# Designing a nanobody against Paenibacillus MutT

The target was the DNA mismatch repair protein MutT from Paenibacillus.

Target sequence: MIAQAIVIQDNQVLMVRQAVQRGDIVWNFPGGGIEDHESPEQACIRELYEETGYNVRITGLLHVENEKYTYIAEIIGGGLFLDTTKDWNQDIIELAWIDLNDREKFDGITTPMLMLYLQETNDQPSHIPNQDSADLP

Starting nanobody (numbered sequentially, without an antibody scheme): QVQLQESGGGLVQAGGSLRLSCAASGNIDSINAMGWYRQAPGKEREFVAGIDDSGTFYADSVKGRFTISRDNAKNTVYLQMNSLKPEDTAVYYCAAVDFGGLRTYWGQGTQVTVSS

Predicted starting complex, target first:
């Protein structure tokens, strides 16, 4: 089971670039495996901190398919930081805010989630005041 | 300011085929991708197929049975649905996304009903 989050601010989405089993390198939403003792929401919050340095609050559940939970989240603290000394980040090559118009960084896995996120019938995507590296060690 | 009009839905027996069309009008130059979603009663809306300038992509449940295509001269996207199953029964929605404008536009939907 996987939990991941879409975090968008200023027309940019928070993404991680990962090496996968086939040797491909892909851009994905931050997230990871759900551990036995946690809910999908707890896993999502933990994975966002581990992979991006941000503390987040879940503001909605966007989609669940094939035991993958996709949440909408807002940053409530921390700052952009990829700690490559941690075992759980060994497959992550890059962490970045990606412009939504940088279409080369999105694919048939991520684009459909973004289309759902940007539904005409919903309010604007969740907005968080910009949080950068403030208050991090 | 994009309008989407779906057509081609209906009632069909299992194993049959339907072709859906979605005509786009208005400020379509800003549209980055188009696609189809479906929603069965009591279920969440789910992705079916999409198309952009780099190619086509499909949900696993429809690969090999459904084909999305685009006619740029008519600003129309098609969904060819073959080997239909009762589980394909849903309202099918056309969607078009403007990523720069942070907006997805939706059609009103067309009913597809597959009887056994």
């Amino acid at each position: 089971m996987i939990a991941q989050a879409i975090v968008i601010q200023d027309n940019q989405v928070l993404m991680v670039r990962q090496a996968v089993q086939r040797g491909d390198i892909v851009w994905n939403f931050p997230g990871g495996g759900i551990e036995d003792h946690e809910s999908p929401e707890q896993a999502c919050i933990r994975e966002l901190y581990e992979e991006t340095g941000y503390n987040v609050r879940i503001t909605g559940l966007l989609h669940v398919e094939n035991e993958k939970y996709t949440y909408i989240a807002e940053i409530i603290g921390g700052g952009l930081f990829l700690d490559t000394t941690k075992d759980w980040n060994q497959d992550i090559i890059e962490l970045a805010w990606i412009d939504l118009n940088d279409r080369e960084k999105f694919d048939g896995i991520t684009t459909p989630m973004l289309m759902l996120y940007l539904q005409e019938t919903n309010d604007q995507p969740s907005h968080i005041p910009n949080q950068d590296s403030a208050d991090l060690p | 300011q994009v309008q989407l009009q779906e057509s081609g839905g209906g009632l069909v027996q299992a194993g049959g085929s339907l072709r859906l069309s979605c005509a786009a009008s208005g400020n379509i130059d800003s549209i980055n991708a188009m696609g189809w979603y479906r929603q069965a009663p009591g279920k969440e809306r789910e992705f079916v197929a999409g198309i952009d300038d780099s190619g086509t992509f499909y949900a696993d449940s429809v690969k090999g049975r459904f084909t999305i295509s685009r006619d740029n001269a008519k600003n129309t996207v098609y969904l060819q649905m073959n080997s239909l199953k009762p589980e394909d029964t849903a309202v099918y929605y056309c969607a078009a996304v403007d990523f720069g404008g942070l907006r997805t536009y939706w059609g009103q939907g067309t009913q597809v009903t597959v009887s056994s």

Structures and effects on binding were all computed rather than measured, with each verdict resting on how the predicted interface was rated.

## The CDR3 loop and nearby surface

In round 1, F57->K + T104->I made the modelled interface deteriorate sharply, leaving no reliable pose. CDR2's F57 had rested against target G108, T111 and P112, while CDR3's T104 had hydrogen-bonded to the target backbone at M115 and L118. Lysine may suit that uncharged patch poorly, and isoleucine's side chain cannot hydrogen-bond, but the effects were not separated.

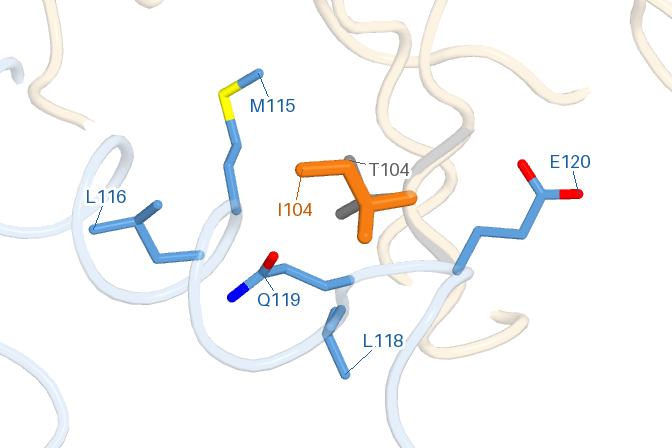
T104->I overlaid on the earlier pose near target M115 and L118, with the old side chain gray, the new one orange and target residues blue. Dashes in these pictures mark polar contacts in a single prediction; the discussion ignores those that don't recur across predictions.

Round 2, G100->Y + Y105->V, was predicted to be deleterious. The backbone of binder G100 had hydrogen-bonded to target N11 and N101, whereas tyrosine only leaned on N101 in a shifted pose. Binder position 105 made no steady contact either way, so the loss of glycine's flexibility is a plausible cause.

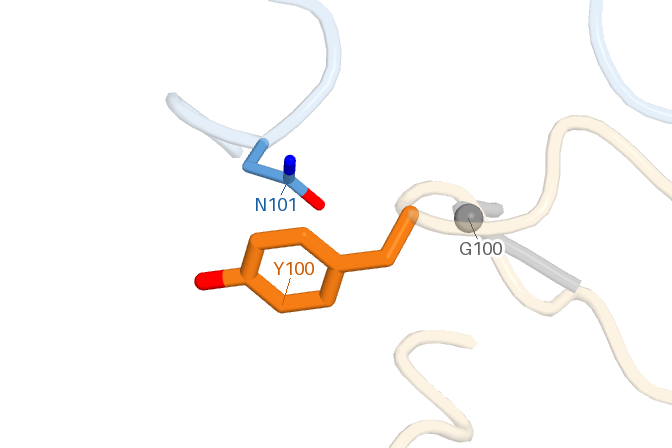
G100->Y beside target N101.

With A95->F + Y105->K in round 3, the modelled interface deteriorated badly. Binder A95 had only grazed target M115, and the variant could not be placed with confidence. A ring may be too bulky at the base of CDR3.

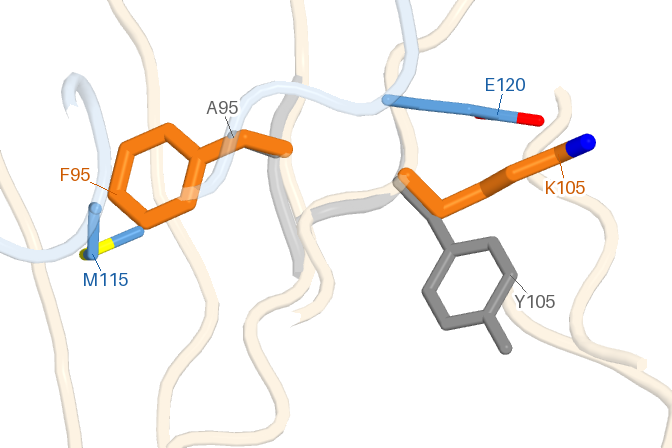
A95->F + Y105->K overlaid on the earlier pose, with target M115 and E120.

Round 4 tried G101->L + R103->K, which was predicted to be deleterious. Binder position 101 had no steady contact before or after, and the lysine brushed target L118 as the arginine had, losing only a faint touch on Q124. The contacts do not explain the decline.

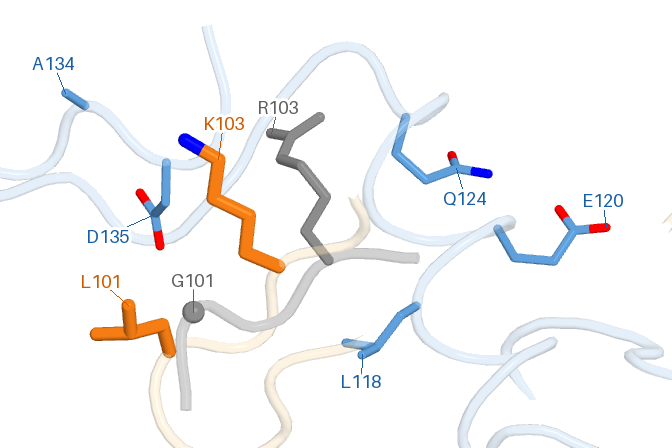
G101->L + R103->K with target L118, E120 and Q124.

F99->I + R103->Y, in round 5, was predicted to be strongly deleterious. Binder F99 had nestled among target L100, R103, T111, L114 and L118, and no dependable pose remained. The smaller, branched isoleucine may fill this largely hydrophobic site poorly, though the tyrosine could share the blame.

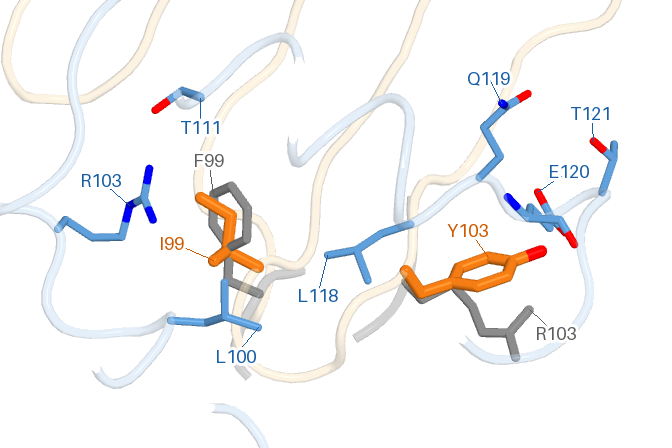
F99->I + R103->Y overlaid on the earlier pose near target L100, T111 and L118.

Round 6 brought G35->L + Y105->H, and the modelled interface deteriorated severely. CDR1's G35 had just reached target M115, while binder Y105 had no steady partner. Leucine may have crowded a spot with little room, but there was no trustworthy pose to confirm it.

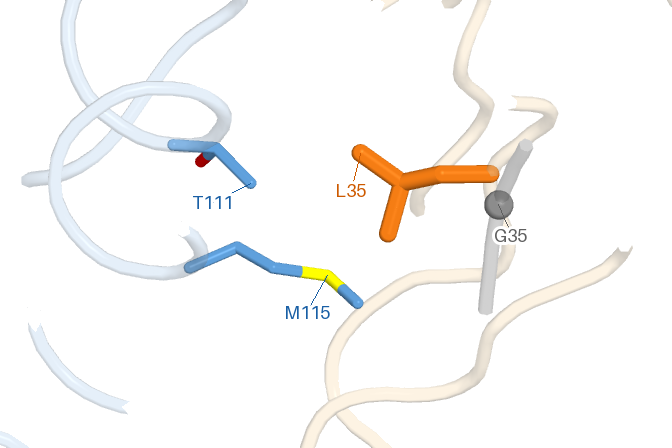
G35->L near target T111 and M115.

## CDR2 and the helix-facing surface

In round 7, G55->D + R103->K improved the modelled interface, displacing the starting nanobody as the best design so far. Where glycine had made no steady contact, binder D55 lay against target G108 and hydrogen-bonded to its backbone, a natural role for a carboxylate. The pose shifted, giving binder D53 a salt bridge to target R103 and costing binder G100 its bond to target N101. Binder K103 only skimmed target L118, so the aspartate seems the likelier contributor, although it was never tested alone.

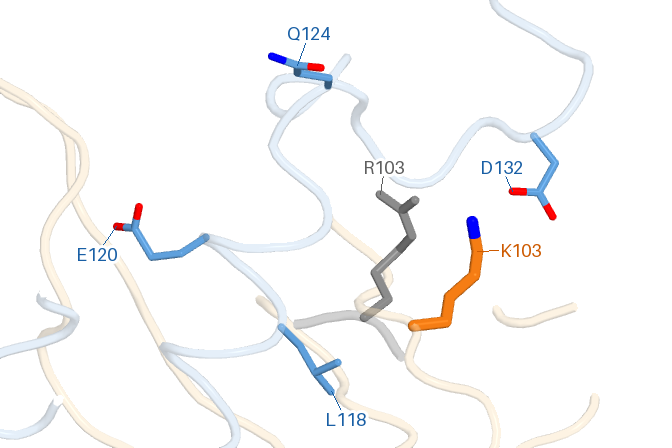
The binder's R103->K with target L118, E120 and Q124.

Round 8, F57->L + G100->H, was predicted to be highly deleterious. It removed both the ring lying on target G108, T111 and P112 and the glycine bonded to target N11, and no convincing pose emerged. A flat aromatic face, a flexible backbone or both may have been needed.

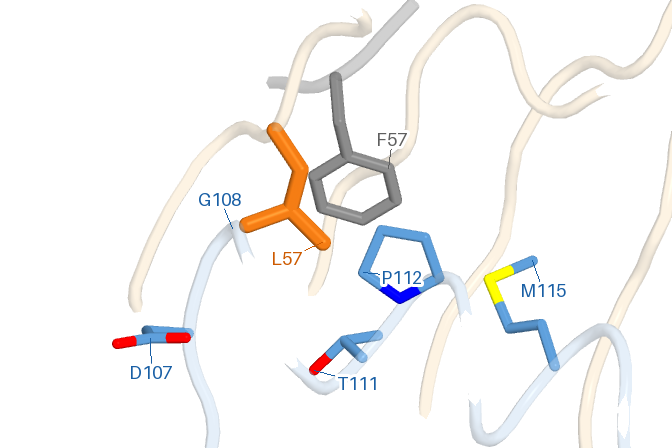
F57->L near target G108, T111 and P112.

After I31->Y + L102->H in round 9, the modelled interface deteriorated greatly. Binder H102 kept leucine's contacts and added a hydrogen bond to target N11, but Y31 in CDR1 lost the backbone bond to target R103. The pose moved, and that arginine's salt bridge passed from binder D53 to D52. The new polar contacts apparently did not offset the rearrangement.

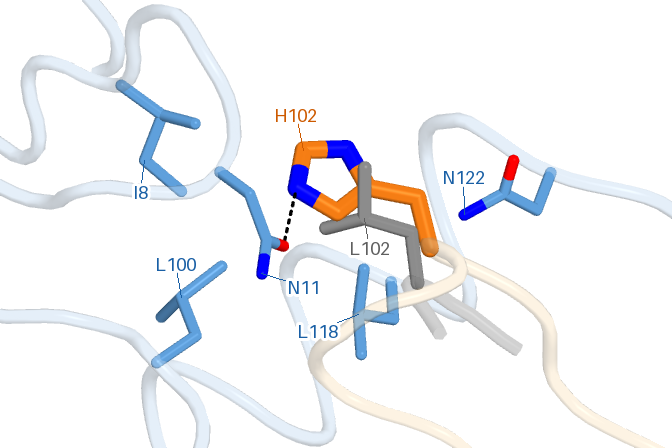
L102->H among target N11, L100, L118 and N122.

G35->S + V97->L was predicted to be very deleterious in round 10. Binder V97 had sat against target M115 and L118, with G35 also close to M115. The variant had no reliable pose, leaving it unclear whether serine's added bulk or leucine's different branching was responsible.

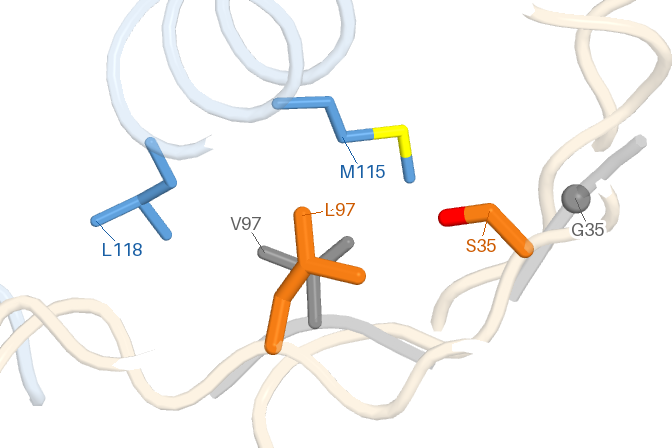
G35->S + V97->L beside target M115 and L118.

Round 11, S54->R + V97->F, was predicted to be beneficial, and both replacements were carried forward. Unlike serine, binder R54 reached the target, hydrogen-bonding to the backbone of E104 and F106. Binder F97 kept valine's contacts with target M115 and L118 and extended to Q119, which also bonded to framework Y37 in the adjusted pose. A long hydrogen-bond donor and a broader hydrophobic face could each have helped.

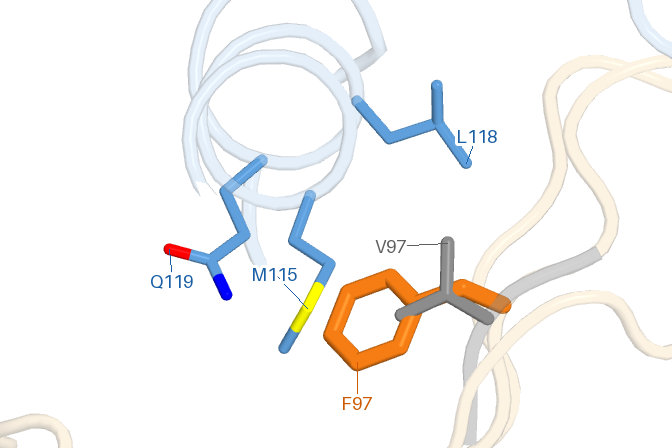
V97->F against target M115, L118 and Q119.

## CDR1 and the neighbouring loops

With I28->T + S30->G in round 12, the modelled interface deteriorated relative to the best design so far. Neither original residue had much contact, yet the pose moved and binder D29 and I31 lost their backbone bonds to target R103. The replacements may have altered the shape of CDR1.

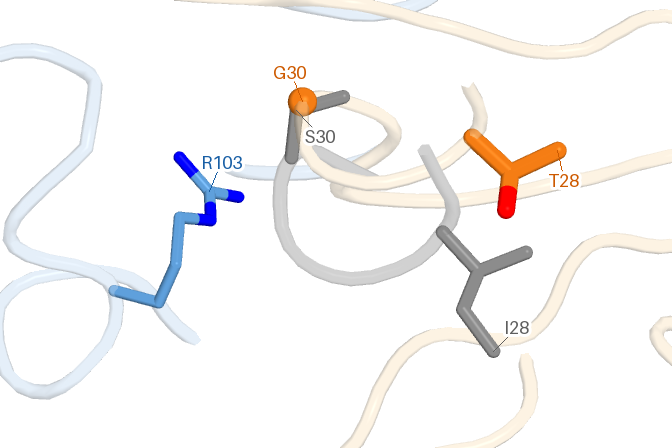
I28->T + S30->G near target R103.

Round 13 paired A33->S + L102->I and was predicted to be strongly deleterious. Binder S33 still met target M115, while I102 kept the backbone bond to target N122 and added contact with L100. These contacts do not account for so large a loss.

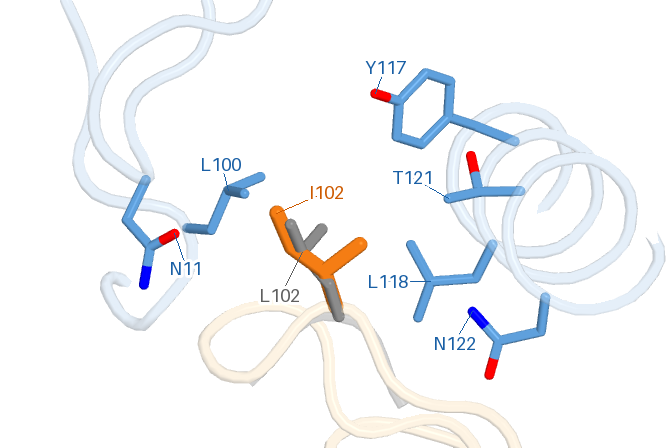
L102->I with target L100, L118 and N122.

I31->V + F57->Y made the modelled interface deteriorate in round 14. Binder V31 retained the backbone bond to target R103. Binder Y57 still covered target G108, T111 and P112 but no longer M115, suggesting that even an added hydroxyl may change how the ring sits.

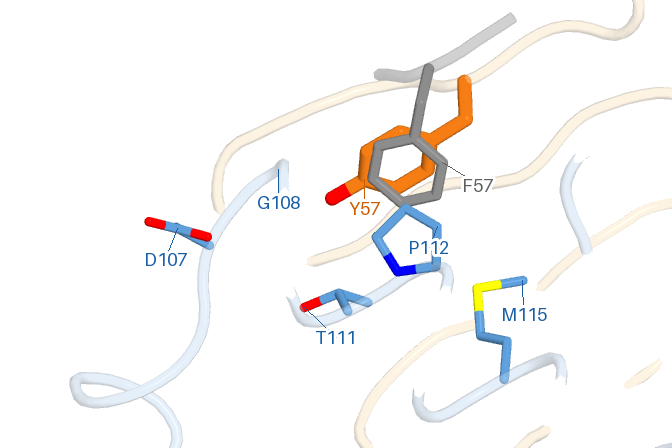
F57->Y with target G108, T111, P112 and M115.

In round 15, G100->T + T104->N was predicted to be severely deleterious. The threonine gained a hydrogen bond to target N101, and the asparagine to N122. However, the pose shifted, CDR1 lost its backbone bonds to target R103, and binder A33 left target M115. Local gains in CDR3 seem to have come at CDR1's expense.

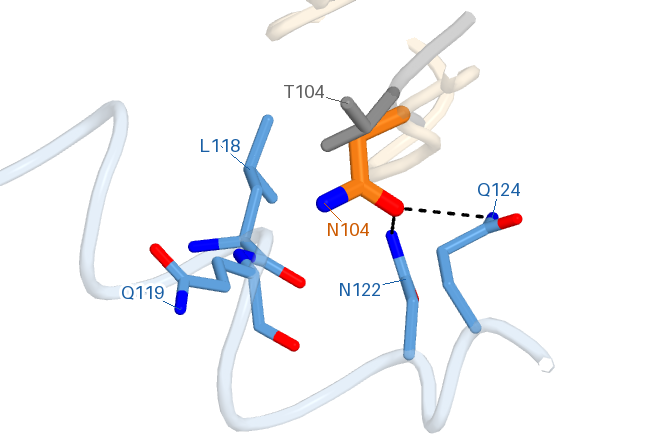
T104->N near target L118 and N122.

## The target's G108 loop and adjoining helix

Round 16 introduced D52->N + T104->I, and the modelled interface improved, so both were kept. Binder N52 preserved the hydrogen bond to target T111 and added another to the backbone of D107, perhaps because an amide can donate where a carboxylate cannot. Binder I104 settled against target L118 and Q119, whereas threonine by then only grazed L118. The same isoleucine had appeared in round 1, which casts suspicion on F57->K there, although the pose had since changed.

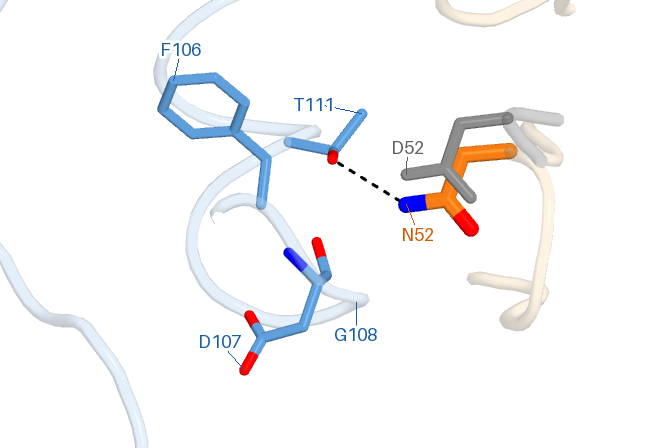
D52->N beside target D107, G108 and T111.

With N52->Y + F99->W in round 17, the modelled interface deteriorated steeply. Tryptophan touched the same target residues as phenylalanine, while binder Y52 traded its bonds to target D107 and T111 for the backbone of target R103. The pose moved, breaking binder D53's salt bridge and R54's bond to target F106. Either larger side chain could have displaced CDR2.

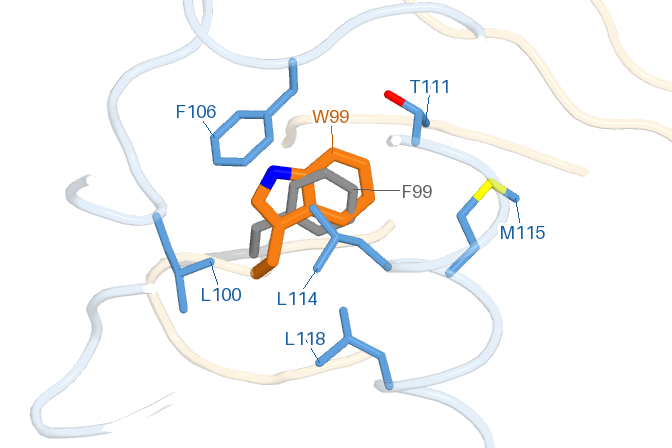
F99->W among target L100, T111, L114, M115 and L118.

Round 18, D55->K + L102->Y, was predicted to be highly deleterious. Binder Y102 gained contacts with target I8, N11, L100 and Y117. However, K55 lost the hydrogen bond to target G108, and its neighbour R54 lost the bond to target F106. Lysine cannot replace aspartate as an acceptor, and its charge may have unsettled the adjacent arginine.

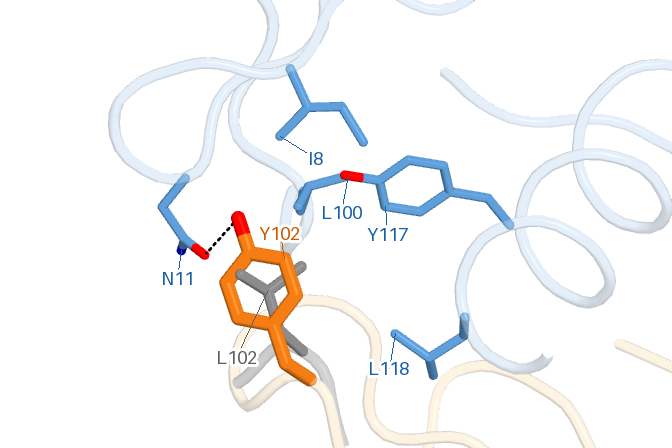
L102->Y with target I8, N11, L100 and Y117.

## The whole interface

The best design overall came from round 16 and carried D52->N + S54->R + G55->D + V97->F + R103->K + T104->I. Its interface was confidently predicted and rated far above the starting one.

Final sequence: QVQLQESGGGLVQAGGSLRLSCAASGNIDSINAMGWYRQAPGKEREFVAGINDRDTFYADSVKGRFTISRDNAKNTVYLQMNSLKPEDTAVYYCAAFDFGGLKIYWGQGTQVTVSS

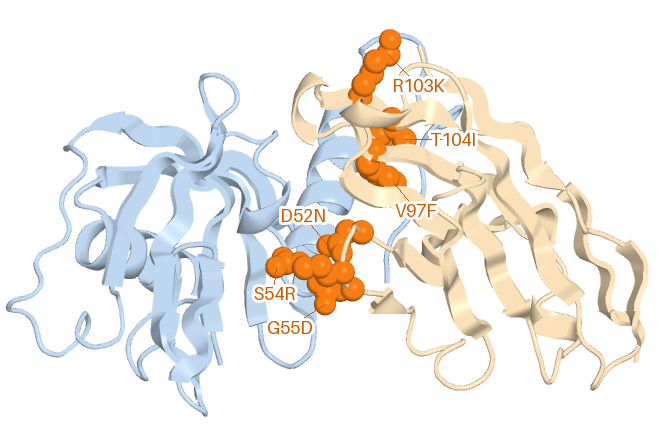
The final complex, with the target pale blue, the binder pale orange and side chains that differ from the start as orange spheres.

The predictions favor a hydrophobic face against the target helix from T111 to Q119, with phenylalanine at binder positions 57, 97 and 99 and isoleucine at 104, supported by framework Y37 and F47. They also favor a polar CDR2, where N52, R54 and D55 hydrogen-bond to the target backbone from F106 to G108 and D53 pairs with target R103. Backbone bonds from binder I31, G100 and L102 to target R103, N11 and N122, respectively, complete the site.

Because replacements came in pairs, advice on single positions is inferred. On that basis, the predictions favor keeping binder G35, G100, L102 and the rest of CDR1 unchanged, and avoiding other side chains at 57 and 99, bulk at 52 and positive charge at 55. Extra contacts around CDR3 did not pay off when CDR1 or CDR2 lost its own.